Biochemist: The target is a Mn2+-dependent serine/threonine protein kinase from Sulfolobaceae, possibly just one domain of it: MLKDKFFKPVRLYRDPHVAVEIVAELAASRLGSLAGFPVIEVELADLDGRKGIIMEYLPEKATKHSINISEIMEALAFEEVILNVDLKEEHVLAKNGKAYIIDHGHSFNAWKPLYFIQEIVSKRVTRFNLWSDKESFLRGVEKINSIDEKEVRKVVGEAVNDVVSFEVCKLFDDKLAKETIEISSRIFSFRKSILLSLF

The starting binder is a nanobody: QVQLQESGGGLVQAGGSLRLSCAASAALSDIDDVGWYRQAPGKERAAAAAADDDGYTDAADSVKGRFTISRDNAKNTVYLQMNSLKPEDTAVYYCAALIGGGWGLLYWGQGTQVTVSS

The two are predicted to dock like this:
């Protein structure tokens, strides 16, 4: 019984993007952690036959007075580079005054057909600005500069392999898995190259 | 806090039907995912059927075509229609709900016994 965890089950529709969404969550969590951003850690879980992801329960909404507000402000660069089109104020939660960013299920190519990615990939996409400013955003860019395309491909590839091995969705076949790695890596590399212009 | 209360269990002959109900103390419109789980004697609890807030459903292979989950948001009630019951369906059936707008806390009912005799 997972009383002290949030759980997000795999969506029930017949669409391979139910798996792409989980890949995006895992990749965002792992890349954010790698770069030192306050993104919540998520893990694959099977709750008695119901597959999904779990994270720690965060009982509070975050505010601009969080202990780690400076890291939250820096993370706007991260949320932009991963093309998180659904970042909202309610996605910044806290425990004991320390804030974390949750819910990256619409990052990278998740739920975005290619033509839509082409329309937005050069634009600022976050709906909430994480209380950020120019100086904080630039510090976030510096953290992202430590991550090259090879590292991104590795992290996304591992996330894809985990989702395939977990058998999240039969429609998420080997071809789509390879495409997800390629598209997600290209999103990151392109957005990194223009990141300074996205504040 | 959310409370879930199951009802409708009992003794039934093989081939028969039962309808389980799960009343929620909070509005089902705030619930992202509902499900029925079962635990047979000596076995681990396993998912039987699930429904999301968009109306999509799924069921375990062992019960697919026989069990149907539904939700009535106006009555704050989740149902499990169980048809063509078999002795191996004998178990304690639990209602579960996820509440929290996508990422949710998991809440469980107390369970109701279903016994299928041959």

Where is the site?

Structural biologist: Mainly on the target's strands and loops, around K5 to P9, L12, Y13, L47 to R50 and I53 to Y57. Numbering is sequential along each chain, not by an antibody scheme. Every structure and every gain, loss or tie here is computed rather than measured.

Biochemist: Is predicted binding gained or reduced with Y56->R in the binder's CDR2?

Structural biologist: Reduced. The tyrosine lies against the target's L12 and Y13, while the arginine design has no reliable placement. A flexible, charged chain probably suits that greasy patch less than a ring does.

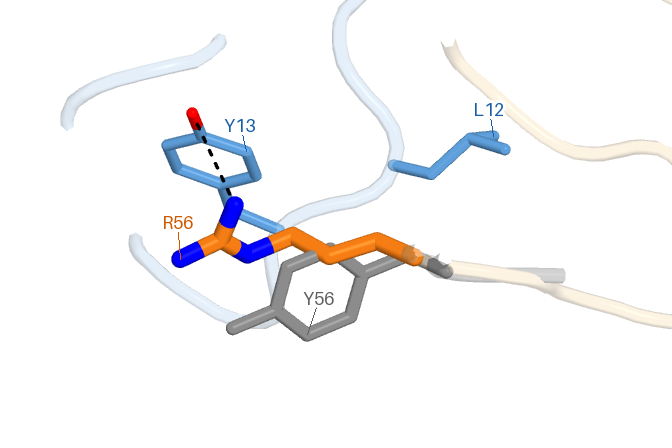
Y56->R beside the target's L12 and Y13, with the old side chain gray, the new one orange and target residues blue. In every panel, a dashed line is a polar contact in that particular model; the description keeps to bonds found in a majority of the models.

Biochemist: Would D58->E, also in CDR2, make a stronger or weaker candidate?

Structural biologist: Much weaker, the prediction suggests, and its position on the target becomes uncertain. The aspartate only grazes the target's L12, which doesn't explain so large an effect.

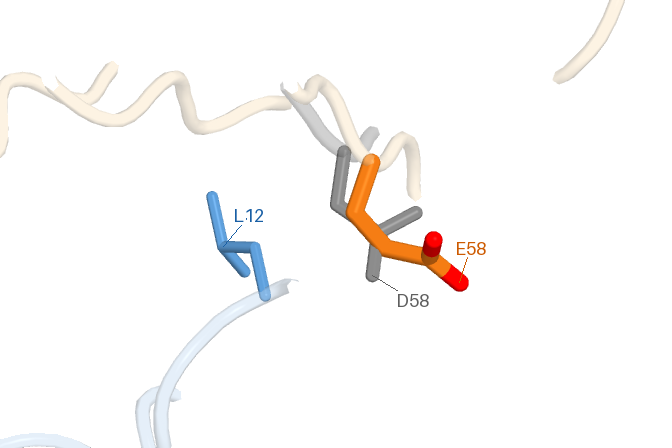
D58->E near the target's L12.

Biochemist: Does L98->G in CDR3 render the binder less effective?

Structural biologist: Yes, far less in the model, with no dependable docking. Leucine rests on the target's F7 and P9. Glycine presumably leaves a hydrophobic gap and may loosen the loop.

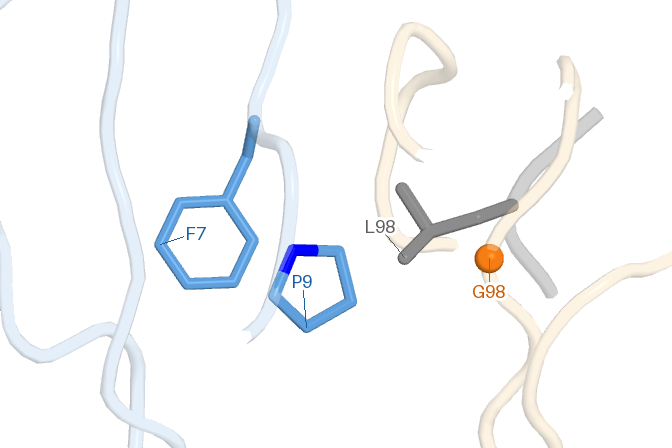
L98->G with the target's F7 and P9.

Biochemist: Tighter or looser binding after W103->A in CDR3?

Structural biologist: Far looser, as predicted, and the complex is poorly defined. The tryptophan nestles among the target's F6, F7, K8, V42, I53, I54, M55 and D103. A methyl group is unlikely to fill that largely hydrophobic pocket.

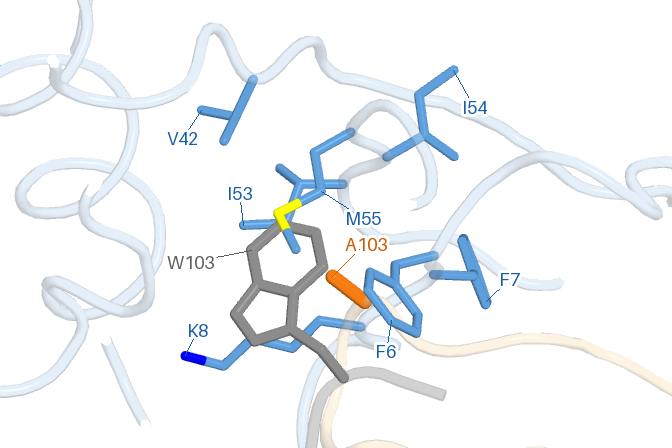
W103->A laid onto the earlier design's pose, with the target's F6, F7, K8, V42 and I53 to M55.

Biochemist: Are L28->I and D33->E, together in CDR1, harmful or helpful?

Structural biologist: Helpful, by prediction, so this becomes the best design so far. Binder residue 28 has no lasting target contact before or after. E33 keeps the aspartate's packing on the target's P9 and salt bridge with its R50, while the binder's W108 leaves the target's M1. Longer reach may ease the bridge, but neither edit can be credited alone.

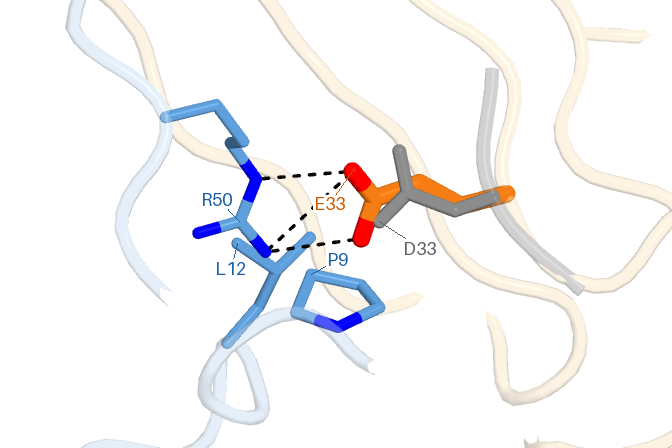
D33->E with the target's P9, L12 and R50.

Biochemist: On that design, what does W103->Y do to affinity?

Structural biologist: Reduces the predicted affinity sharply, leaving no convincing pose. With alanine also falling short, the target's pocket seems to need tryptophan's broad double ring rather than just any aromatic.

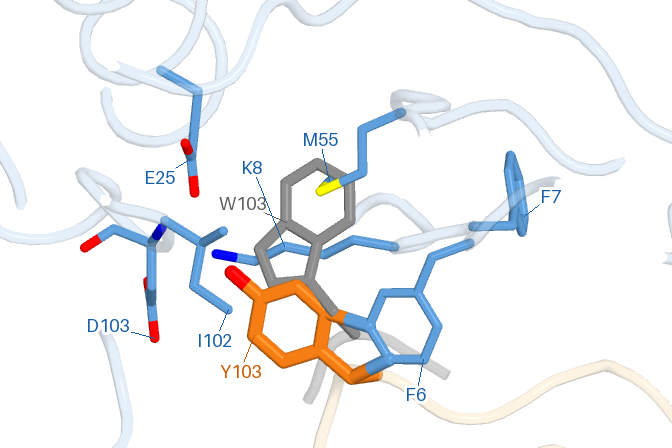
W103->Y with the target's F6, F7, K8, E25, M55, I102 and D103.

Biochemist: Is binding gained or reduced with A50->F in CDR2?

Structural biologist: Gained, in the model, and the edit is carried forward. Alanine touches the target's L12, whereas phenylalanine lies against its R50, and the binder's A47 picks up the target's G49. The ring plausibly offers a flat surface for the long arginine side chain.

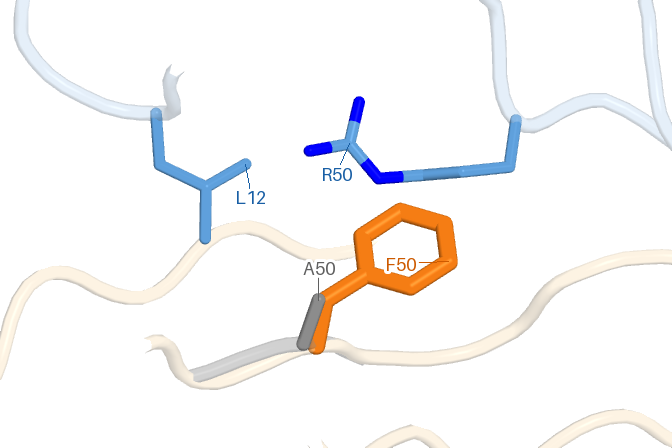
A50->F with the target's L12 and R50.

Biochemist: Would G102->W in CDR3 make a stronger or weaker candidate?

Structural biologist: Far weaker, it seems, with no trustworthy placement predicted. Glycine just brushes the target's F7, K8 and P9. So much bulk probably crowds that strand or distorts the loop holding the binder's W103.

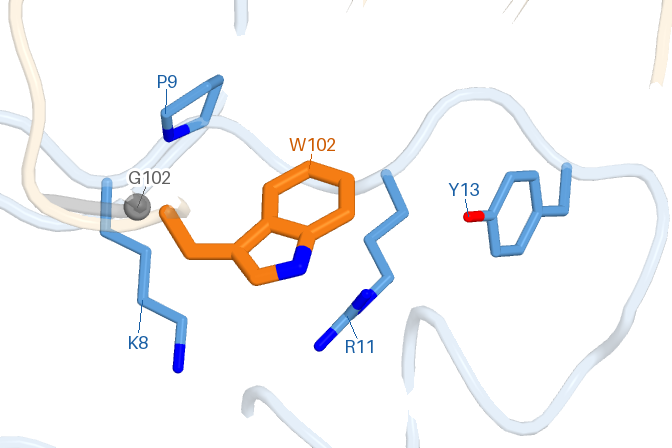
G102->W with the target's K8, P9, R11 and Y13.

Biochemist: Do F50->L and D52->S in CDR2 render the binder less effective?

Structural biologist: Yes, less effective as modelled. Leucine reaches both the target's L12 and R50, but serine hardly meets L12, where aspartate packs, and the binder's A47 loses the target's G49. Losing the ring, shrinking residue 52 or both could be responsible.

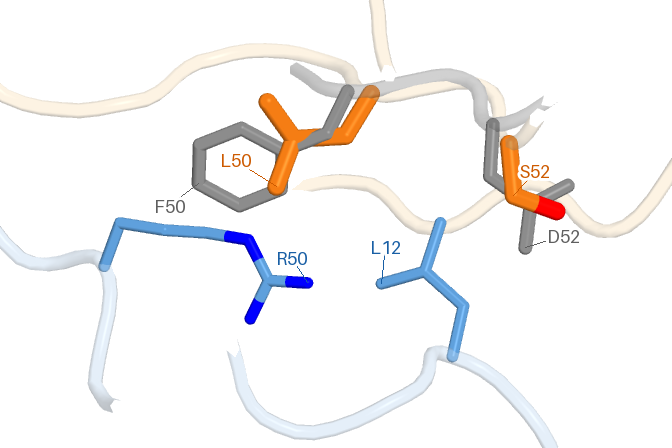
F50->L and D52->S with the target's L12 and R50.

Biochemist: Tighter or looser after L105->R in CDR3?

Structural biologist: Neither, really; the prediction is about level, so leucine stays. Arginine keeps the packing on the target's F6 and Y57 and adds a hydrogen bond to its K3 backbone. Its aliphatic stem may stand in for leucine, with the new bond adding little net benefit.

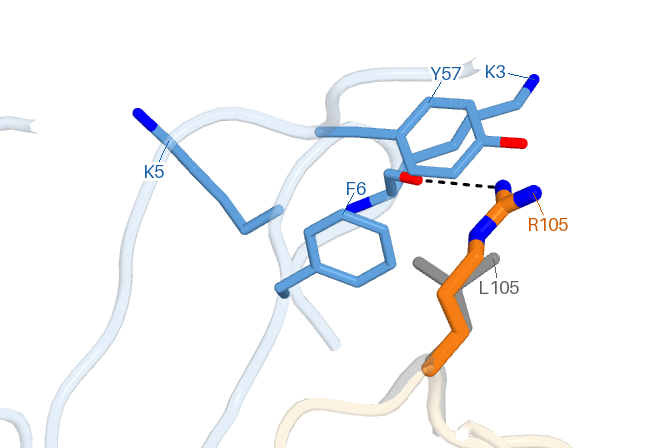
L105->R with the target's K3, K5, F6 and Y57.

Biochemist: Is E33->Q in CDR1 harmful or helpful?

Structural biologist: Very harmful in the prediction, and the docking becomes uncertain. Glutamine has nearly the same shape but cannot form the salt bridge with the target's R50. Since aspartate and glutamate both do, the negative charge looks essential.

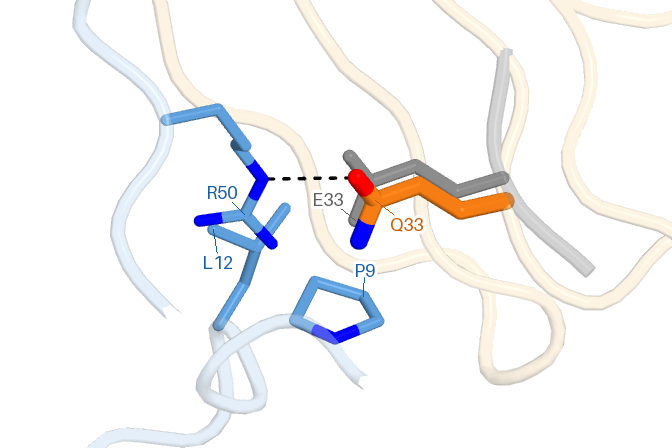
E33->Q with the target's P9, L12 and R50.

Biochemist: What do I31->F in CDR1 and D53->P in CDR2 do to affinity?

Structural biologist: Together they lower the expected affinity. Neither position keeps hold of the target before or after, so contacts offer no explanation. Altered loop shape is one possibility.

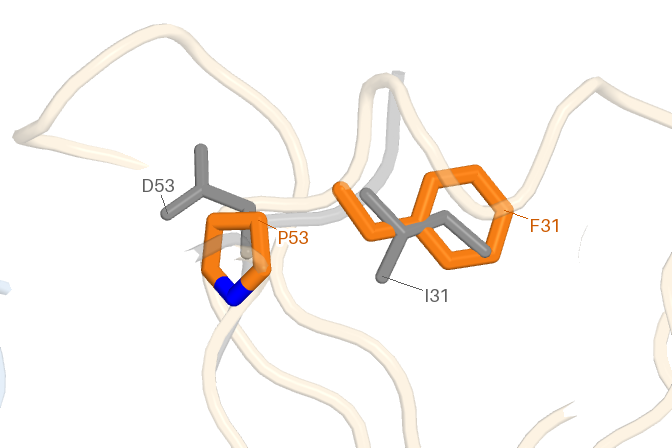
I31->F and D53->P, with no target residue close enough to draw.

Biochemist: Is binding gained or reduced with Y56->T in CDR2?

Structural biologist: Greatly reduced, as computed. Threonine still meets the target's L12 but loses Y13. Taken with the arginine design, that suggests a ring spanning both is what suits this patch.

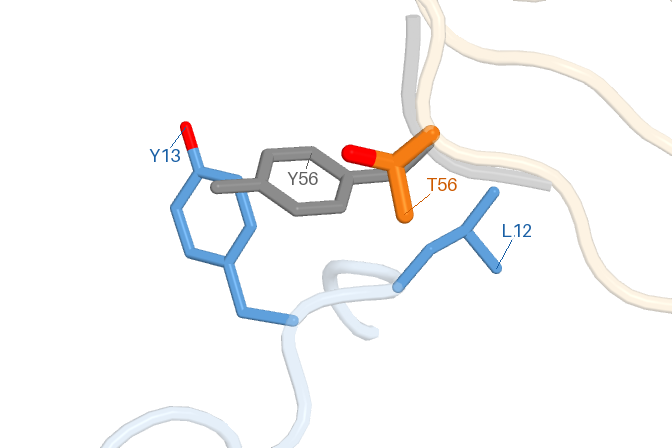
Y56->T with the target's L12 and Y13.

Biochemist: Would F50->Y in CDR2 make a stronger or weaker candidate?

Structural biologist: Neither; it is predicted to be about equivalent, and phenylalanine stays. Tyrosine retains the target's R50 and adds L12, while the binder's A47 loses the target's G49. Either ring apparently serves.

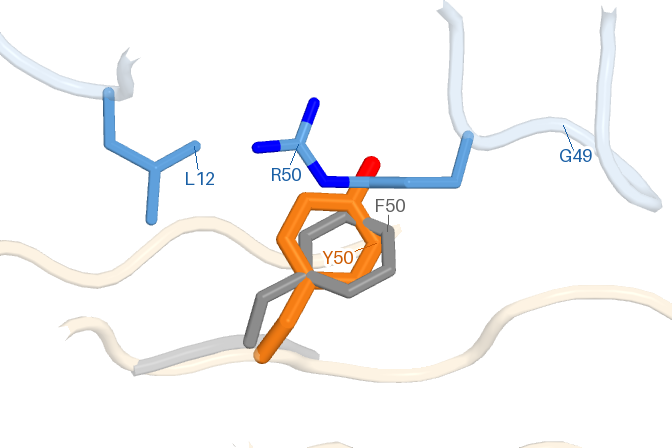
F50->Y with the target's L12, G49 and R50.

Biochemist: Does D58->E, now on the best design so far, render the binder less effective?

Structural biologist: Yes, far less in the model. Aspartate only skims the target's L12 and R14, and glutamate forms a salt bridge with R14. The contacts don't account for the loss, and a new salt bridge evidently guarantees nothing.

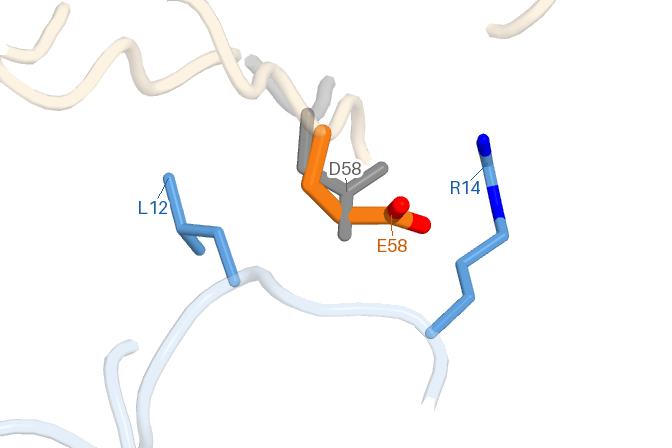
D58->E with the target's L12 and R14.

Biochemist: Tighter or looser after G102->S in CDR3?

Structural biologist: Tighter, by prediction, and the edit is kept. Serine brushes the target's F7, K8 and P9 as glycine does, and now its D103 too. Such light contacts explain little; perhaps serine steadies the loop while fitting where tryptophan cannot.

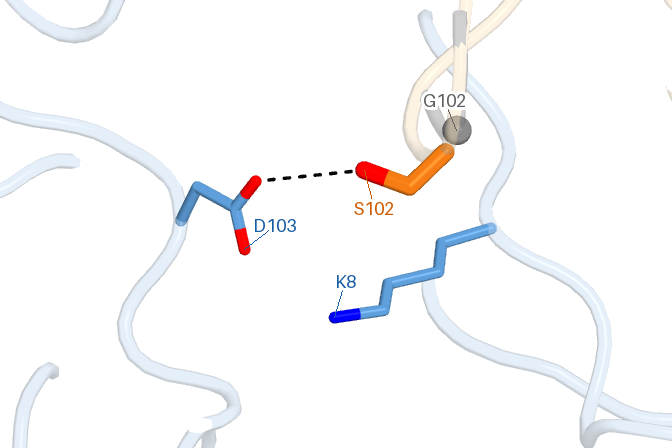
G102->S with the target's K8 and D103.

Biochemist: Which design comes out best overall?

Structural biologist: The one carrying L28->I, D33->E, A50->F and G102->S, predicted to be far better than the start, with a confidently modelled interface: QVQLQESGGGLVQAGGSLRLSCAASAAISDIDEVGWYRQAPGKERAAAAFADDDGYTDAADSVKGRFTISRDNAKNTVYLQMNSLKPEDTAVYYCAALIGGSWGLLYWGQGTQVTVSS

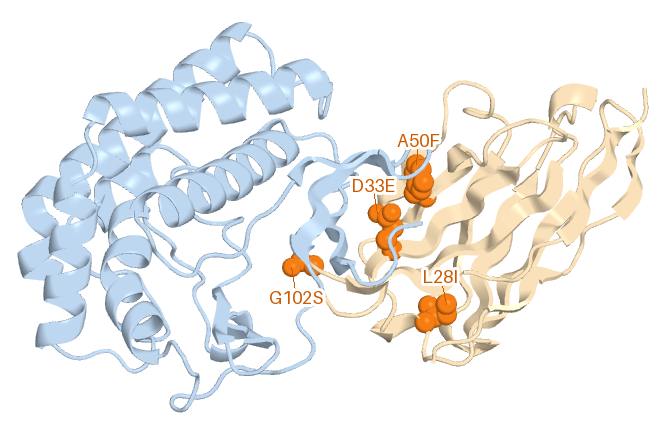
The whole final complex, with the target pale blue, the binder pale orange and side chains that differ from the start as orange spheres.

Biochemist: So what does this target want from a binder?

Structural biologist: The predictions favor a hydrophobic CDR3 along the target's F6 to P9 strand. The binder's W103 fills the pocket and, in the final model, hydrogen-bonds to the target's E25. The binder's L98 covers the target's F7 and P9, and its G104 pairs with the F7 backbone. Position 102 suits a small residue, preferably serine, while 105 accepts leucine or arginine.

The target's R50 is best met by an acid at binder position 33 and an aromatic ring at 50, and its L12 and Y13 by tyrosine at 56. The binder's framework residues Y37, R45 and A47 hold the target's D48, though no edit tests them.

The predictions argue against shrinking the binder's L98 or W103, removing the ring at 56, neutralizing 33, putting great bulk at 102 or lengthening D58 to glutamate.